The target is an ant (Formicidae) protein, three-prime repair exonuclease 1 isoform X1, or possibly one domain of it. The site combines hydrophobic side chains on several strands and a neighboring helix with an acidic patch and flanking loops.

Target sequence: MEIKTFIFFDLETTGLIKEKIMPRITEIALVAVSRESIFNCNKNSIPRLLSKLVLPVNPQTMIPPIVEDMTKLYNDDMQLVQPFEIEVYELIISFLQRFSPPICFVAHNGNKFDYPIFLAELACINKDQKYRTC

The binder is a nanobody that starts as: QVQLQESGGGLVQSGGSLRLSCAASRNISSLLAMGWYRQAPGNQRELVASIFGDGGTDYVDSVKGRFTISRDIAENTVYLQMNSLNPEDTAVYYCKGLFIDRTKMLLYWGKGTQVTVSS

Here is the predicted structure of the unmutated complex.
Amino acid sequence: MEIKTFIFFDLETTGLIKEKIMPRITEIALVAVSRESIFNCNKNSIPRLLSKLVLPVNPQTMIPPIVEDMTKLYNDDMQLVQPFEIEVYELIISFLQRFSPPICFVAHNGNKFDYPIFLAELACINKDQKYRTC
Amino acid sequence: QVQLQESGGGLVQSGGSLRLSCAASRNISSLLAMGWYRQAPGNQRELVASIFGDGGTDYVDSVKGRFTISRDIAENTVYLQMNSLNPEDTAVYYCKGLFIDRTKMLLYWGKGTQVTVSS
């Protein structure tokens, strides 16, 4: 079935995956582009995006200073926003539901970085009494 | 910065075939899309074929069934196989790449390769 919507998926985190230890998410970026607008755009134009969602996330752990400098996401600022819990997940799902299926996720290094980190955060949502323990 | 470099153009008789290549200087597996355009003398540059991040393809009607766009991720290269060529296909062929750097979409063009189809 032909993909109708592409979602470019990108994460900022507290660091790299080291020895199977997952970093925590500090920002989630989703950019939605229709297949049709890519195909039909003017030769010199960048196609119009359907939408973007950029969510800063409280990682609930210290961001190392070198990572703060590289990403410009600072510990003091991240304390002002929600951690990755059910509400953040629901925002992402609602965002995706705005677009025509089938949807394809595109990430630079998704299978080795972005997707495992995102799935680890989803597993941790179940830590309170309403959900399974992470 | 991304650099795109086309090759494979040349002179061919009507009914013949050519294969164009567009080599990218960075990993194409995370590209939003790459495409081939062509420009005949006195005309505007027009889209010919596109390949998307999922490997899906689209073609303009005038080349459907004759041209095939494909990619080789390991070689960071997109190809255009052109069969059953006719003089109306004579043009400079350009590849175009669309990339997303975080949330910003960027556009790059190759320098073009000449295709000439003789009667």
């Amino acid at each position: 079935m032909e993909i109708k919507t592409f979602i470019f998926f990108d994460l900022e985190t507290t660091g790299l995956i080291k020895e199977k230890i997952m970093p925590r998410i500090t920002e989630i970026a989703l950019v939605a582009v229709s297949r049709e607008s890519i195909f039909n755009c003017n030769k010199n134009s960048i196609p119009r995006l359907l939408s973007k969602l950029v969510l800063p996330v409280n990682p609930q752990t210290m961001i190392p200073p070198i990572v703060e400098d590289m990403t410009k996401l600072y510990n003091d600022d991240m304390q002002l926003v929600q951690p990755f819990e059910i509400e953040v997940y629901e925002l992402i799902i609602s965002f995706l539901q705005r677009f025509s299926p089938p949807i394809c996720f595109v990430a630079h290094n998704g299978n080795k970085f972005d997707y495992p980190i995102f799935l680890a955060e989803l597993a941790c949502i179940n830590k309170d009494q309403k959900y399974r323990t992470c | 910065q991304v650099q795109l470099q086309e090759s494979g153009g040349g002179l061919v008789q009507s009914g013949g075939s050519l294969r164009l290549s567009c080599a990218a200087s960075r990993n194409i597996s995370s590209l939003l899309a790459m495409g081939w355009y062509r420009q005949a003398p006195g005309n505007q540059r027009e889209l010919v074929a596109s390949i998307f991040g999922d490997g899906g393809t689209d073609y303009v009607d005038s080349v459907k069934g004759r041209f095939t766009i494909s990619r080789d991720i390991a070689e960071n290269t997109v190809y255009l196989q052109m069969n059953s060529l006719n003089p109306e296909d004579t043009a400079v062929y350009y590849c175009k790449g669309l990339f997303i750097d975080r949330t910003k979409m960027l556009l790059y063009w190759g320098k073009g390769t000449q295709v000439t189809v003789s009667s």

The structures and binding outcomes described here all come from computation, and none has been measured. Residues are numbered sequentially along each chain, not by an antibody scheme.

Binder S30, in CDR1, rests against target H108. What happens when S30G removes its side chain?

Prediction: The substitution is predicted to be neutral. Glycine only grazes target F8, V106 and H108, so the serine contact seems to contribute little. The parent sequence, our best design so far, stays as it is.

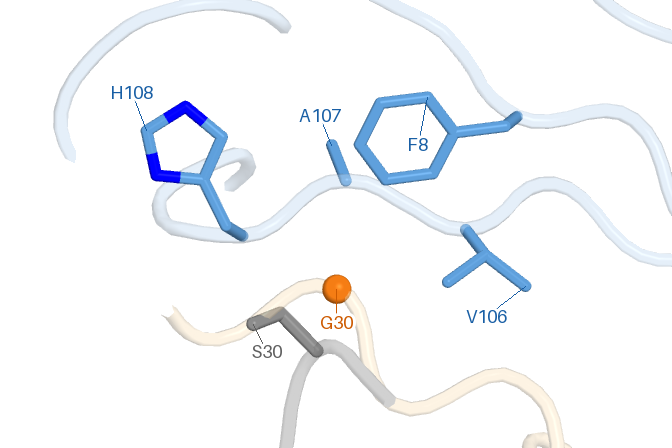
S30G near target F8, V106 and H108, with the old side chain in gray, the new one in orange and target residues in blue. Each close-up shows one of several predicted models, with close polar atoms joined by dashes; the description keeps to bonds found in a majority of the models.

Binder L32, also in CDR1, nestles against target F6, V33 and I38. Does moving its branch point with L32I matter?

Prediction: Predicted affinity is about the same, and L32 stays. Isoleucine touches target F8 and I38, while binder S30 loses its contact with target H108. This hydrophobic patch apparently accepts either shape.

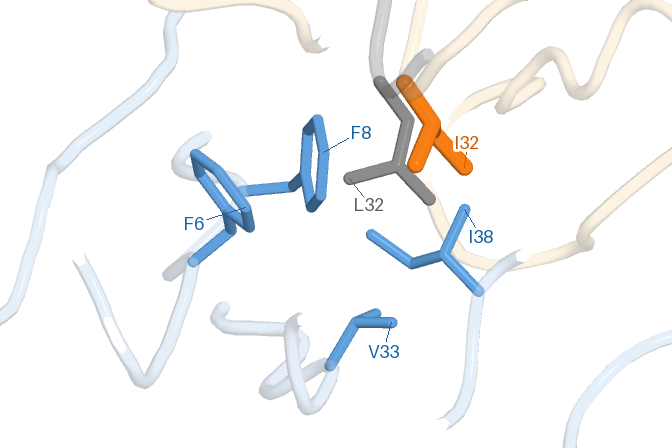
L32I among target F6, F8, V33 and I38.

In CDR3, binder L107 lies against target loop residues S45 and I46. How does L107R fare?

Prediction: The mutant is a far poorer predicted binder and is dropped. It cannot be placed reliably on the target, so its contacts are unknown. A long, positive side chain may be hard to accommodate beside a loop that carries target K43.

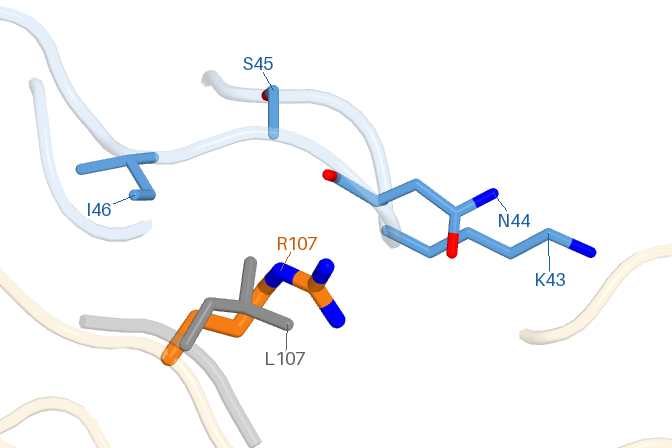
L107R beside target K43, N44, S45 and I46.

Binder Y59, in CDR2, makes no consistent contact with the target. What should we expect of Y59N?

Prediction: The calculation has no real preference, so Y59 remains. Asparagine also stays out of the interface, which probably explains the tie. Elsewhere, binder W109 gains a hydrogen bond to the backbone of target K43, and binder S30 comes off target H108.

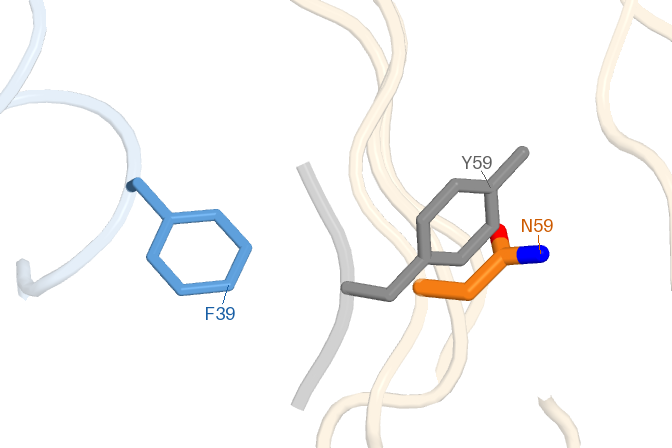
Y59N with target F39.

Binder T57 in CDR2 brushes target R35, and binder R102 in CDR3 forms salt bridges with target D10, E12 and E27. What follows from T57Q together with R102G?

Prediction: The pair is computed to be unfavorable and is not kept. No dependable model of the complex emerges. Removing the positive charge that faces the acidic patch is a plausible cause, but the substitutions are not tested separately.

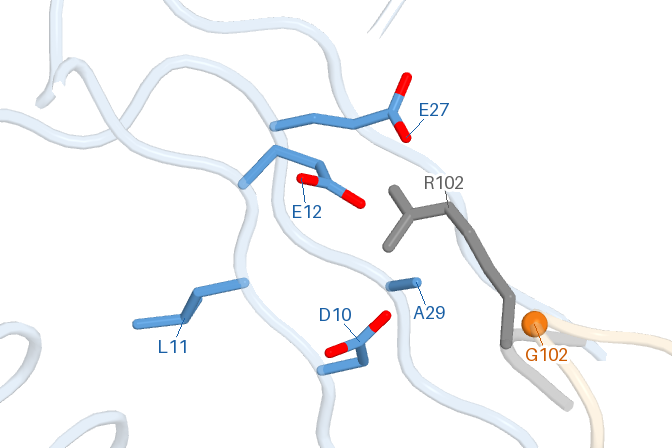
R102G near target D10, E12 and E27.

Binder D54 in CDR2 touches target I3 and F6 and forms a salt bridge with target R35, while binder T103 in CDR3 meets target V31. What do D54L and T103Q do together?

Prediction: Predicted affinity is much lower, and the parent sequence stands. The binding geometry is too uncertain to read. Losing the aspartate could matter, as could fitting a longer glutamine against the target's strands.

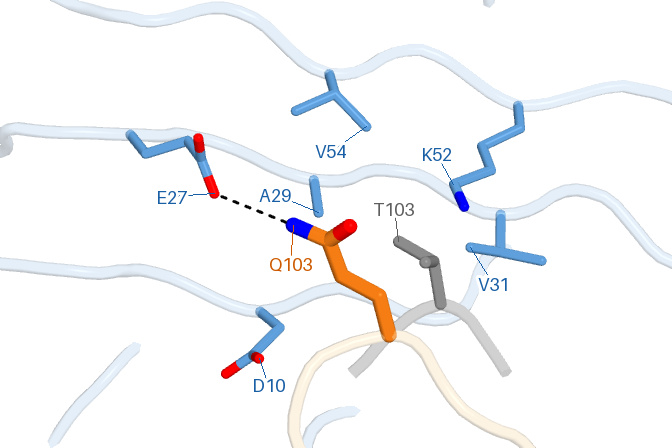
T103Q with nearby target residues, including V31, K52 and V54.

Binder G53, in CDR2, only just reaches target F6. What does an added methyl group, G53A, do here?

Prediction: G53A is favored by the calculation and enters the parent sequence. Alanine sits against target F6 and V106, probably filling a small hydrophobic gap that glycine leaves open.

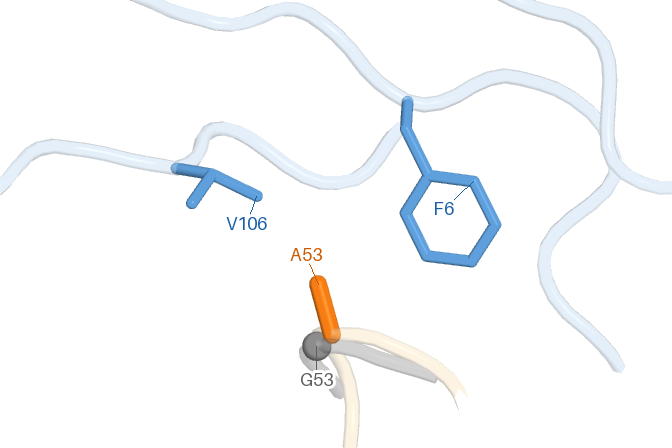
G53A beside target F6 and V106.

In the updated parent sequence, binder L107 contacts target N44, S45 and I46. What if L107A shortens it?

Prediction: Predicted affinity is higher, and A107 is carried forward. Alanine only skims target I46, but contacts shift elsewhere. Binder S29 gains a hydrogen bond to target H108, and binder A33 and Y37 settle against target F39. In exchange, binder Y37 leaves target K43, binder D58 leaves target F39, and binder D54 loses its salt bridge to target R35. A small residue may let the nanobody seat itself better, which would also fit the poor result with arginine.

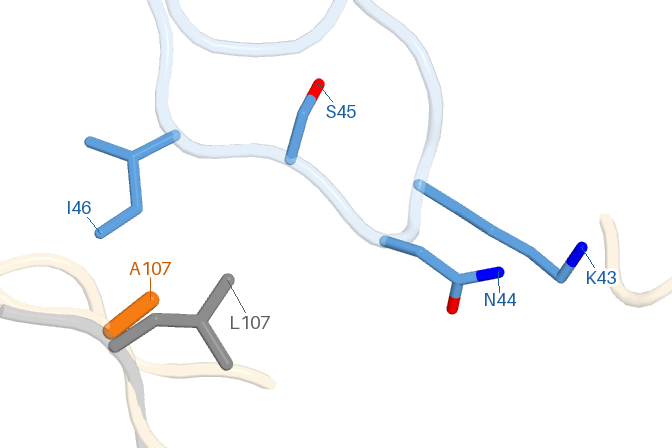
L107A beside target K43, N44, S45 and I46.

Within CDR3, binder L98 touches target I38, F39 and P47, and binder R102 still pairs with target D10, E12 and E27. How does the combination of L98F and R102K compare?

Prediction: This mutant is a better predicted binder, and both substitutions are adopted. Phenylalanine keeps leucine's partners, while lysine retains a salt bridge only to target E12. The ring may fill the hydrophobic space more fully, although neither substitution can be credited alone. Arginine's wider network appears dispensable in this combination.

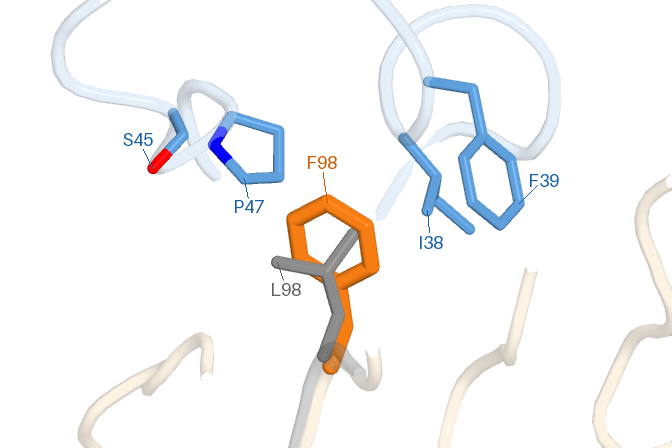
L98F among target I38, F39, S45 and P47.

Binder L106, in CDR3, makes only glancing contact with target I46. Does introducing a charge with L106R change anything?

Prediction: Computed affinity hardly moves, and L106 is retained. Arginine has the same marginal contact, so its charge can probably remain in solvent.

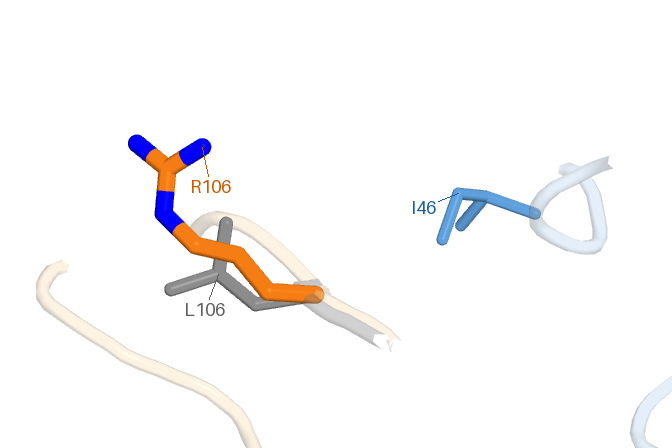
L106R near target I46.

Binder D54 now rests on target I3 and F6, and binder M105, in CDR3, lies among target V33, I46, P47 and L49. What comes of D54F with M105K?

Prediction: The pair is predicted to be strongly deleterious and is discarded. There is no trustworthy bound arrangement to inspect. Burying lysine's charge in a hydrophobic pocket would probably be costly, but a bulky ring at binder position 54 could also contribute.

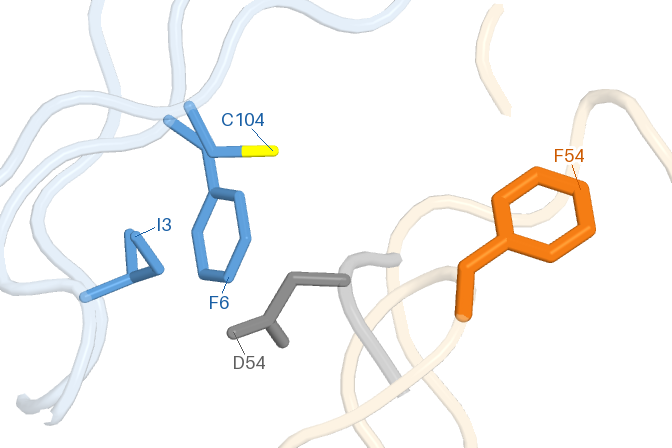
D54F, laid onto the parent sequence's pose, near target I3, F6 and C104.

Binder M34 in CDR1 lightly touches target F39, as binder L106 does target I46. Where do M34L and L106G together leave us?

Prediction: The combination is computed to be neutral, and neither substitution is kept. Both new residues preserve those faint contacts, suggesting that these side chains carry little of the interface.

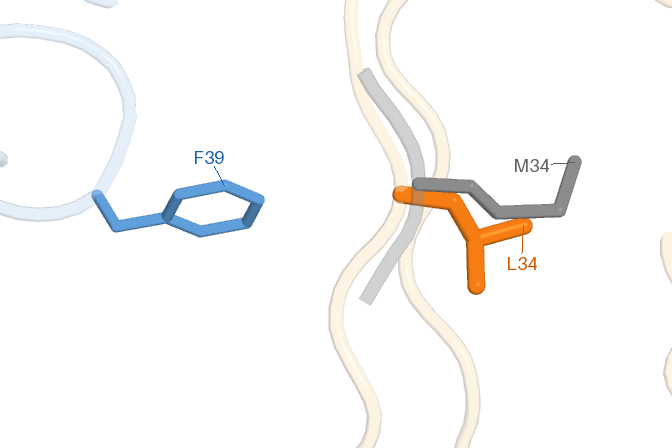
M34L near target F39.

Return to binder M105, with its target partners V33, I46, P47 and L49. What is the effect of M105L alone?

Prediction: The mutant is an equally good predicted binder, or nearly so, and M105 stays. Leucine loses target V33 but holds I46, P47 and L49. Another hydrophobic side chain of similar size seems sufficient.

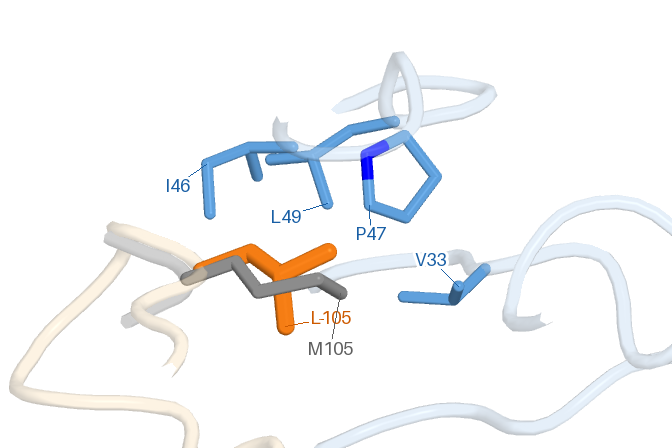
M105L among target V33, I46, P47 and L49.

Binder A33, in CDR1, sits against target I38 and F39. How does the interface respond to A33T?

Prediction: A33T is disfavored by the calculation, so alanine remains. Threonine keeps target I38 but loses F39. Binder Y37, S50 and F98 also lose contact with target F39, although binder D58 gains it. The larger, branched side chain probably disturbs the close fit around that ring.

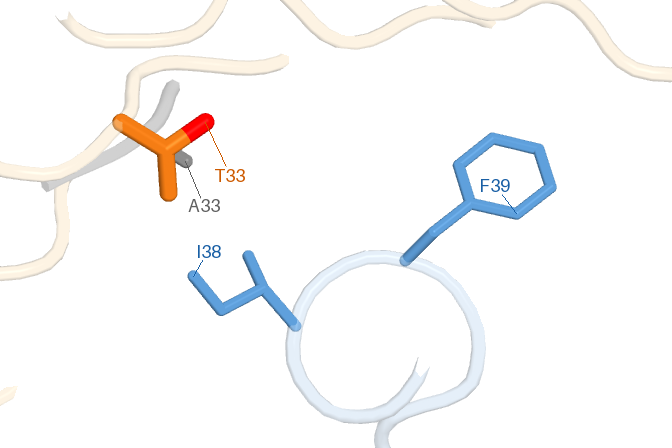
A33T beside target I38 and F39.

Binder S29 in CDR1 hydrogen-bonds to target H108, and binder K96 in CDR3 scarcely reaches target S45. What do you expect from S29Y with K96R?

Prediction: The pair is predicted to be beneficial, and both join the parent sequence. Tyrosine only brushes target H108, but arginine hydrogen-bonds to the backbone of target K43 and S45. Further hydrogen bonds link the backbone of binder N27 to target H108, binder S30 to the backbone of target H108, and binder W109 to the backbone of target K43. Arginine's guanidinium group suits exposed loop carbonyls, though the gain could also come from the rearranged CDR1 contacts.

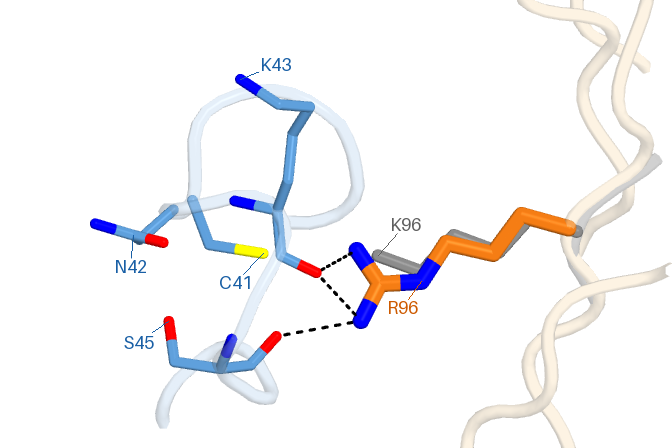
K96R beside target C41, N42, K43 and S45.

Binder I28 in CDR1 grazes target H108, while binder F98 lies against target I38, F39 and P47. What happens with I28L and F98I?

Prediction: Predicted affinity is lower, and the parent sequence is unchanged. Binder L28 has no persistent contact, and I98 keeps target I38 and P47 but misses F39. Binder N27 loses its hydrogen bond to target H108, and binder R45 and R96 lose their interactions with target K43. Isoleucine may be too short to replace the ring, but I28L could share the blame.

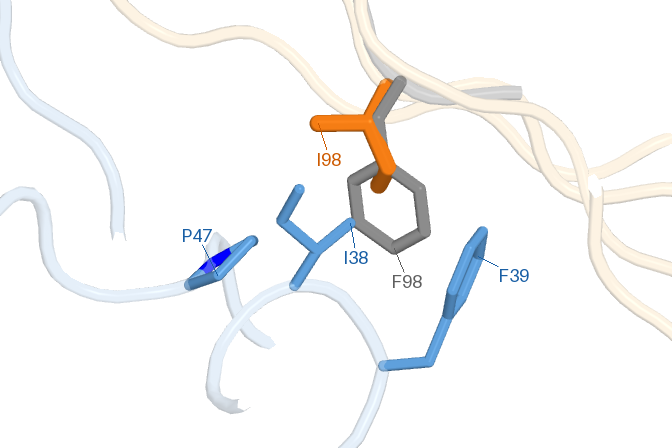
F98I among target I38, F39 and P47.

Binder G35, in CDR1, is in slight contact with target F39, which binder F98 touches along with target I38 and P47. How does G35R with F98W turn out?

Prediction: This mutant is computed to be highly unfavorable and is set aside. The new arginine contacts target F39 and hydrogen-bonds to the backbone of target I38, while tryptophan touches target I38 and P47 but not F39. Binder D54 regains its salt bridge to target R35, yet binder A33, Y37 and L47 all lose target F39. Added bulk from either substitution, or both, probably crowds that ring out of its niche.

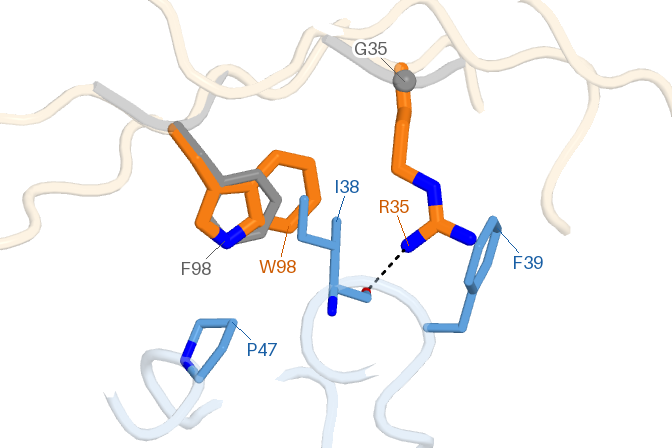
F98W and G35R near target I38, F39 and P47.

Binder F52, in CDR2, spans target F6, R35, I38 and F39. What does a small polar residue, F52S, do in its place?

Prediction: The calculation strongly disfavors F52S, and phenylalanine stays. Serine touches target F6 and hydrogen-bonds to target R35, which also regains its salt bridge with binder D54. However, serine misses target I38 and F39, and binder L32, Y37 and R45 lose target F8, F39 and K43, respectively. The new polar interactions apparently cannot replace the ring's broad hydrophobic contact.

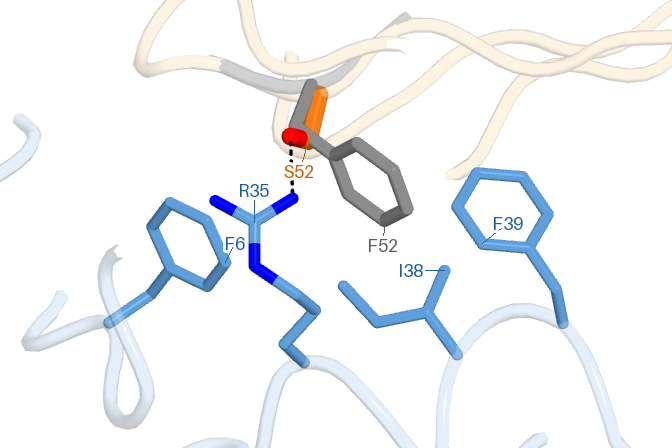
F52S among target F6, R35, I38 and F39.

The best design overall carries S29Y, G53A, K96R, L98F, R102K and L107A. It is a far better predicted binder than the starting nanobody, and its interface is modelled with confidence.

Final sequence: QVQLQESGGGLVQSGGSLRLSCAASRNIYSLLAMGWYRQAPGNQRELVASIFADGGTDYVDSVKGRFTISRDIAENTVYLQMNSLNPEDTAVYYCRGFFIDKTKMLAYWGKGTQVTVSS

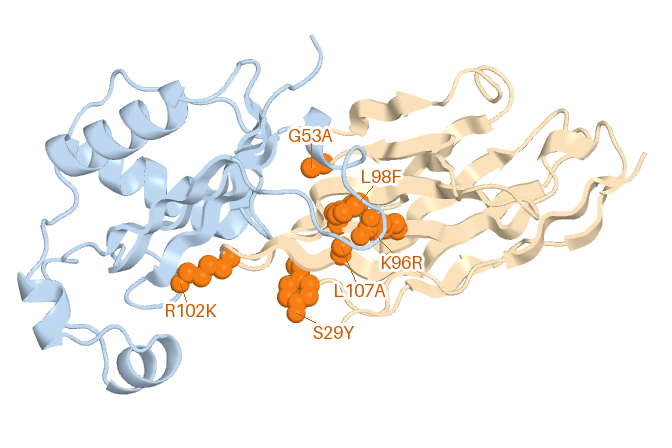
The whole final complex, with the target in pale blue, the binder in pale orange and side chains that differ from the start as orange spheres.

What, then, does this target want from a binder? The predictions favor close hydrophobic packing over target F6, F8, I38 and F39. On the binder, that means phenylalanine at 52, alanine at 33 and 53, and leucine or isoleucine at 32, with framework Y37 and L47 helping to enclose target F39. Phenylalanine also looks preferable at binder position 98, though it is only ever changed alongside another residue. Facing the target loop around I46 and P47, the calculations favor methionine or leucine at binder position 105 and a small alanine at 107.

Around this core, the favored design uses binder R96 to reach the target's loop backbone, CDR1 hydrogen bonds to hold target H108, and a positive residue at binder position 102 to meet target E12, all on the evidence of paired substitutions. Binder positions 59 and 106 appear tolerant.

The predictions argue against arginine at binder position 107, a small polar residue at 52, and crowding around target F39. Less certainly, they warn against a charge at binder position 105 or a hydrophobic replacement for D54. In these models, an added hydrogen bond or salt bridge does not make up for broken packing in the hydrophobic core.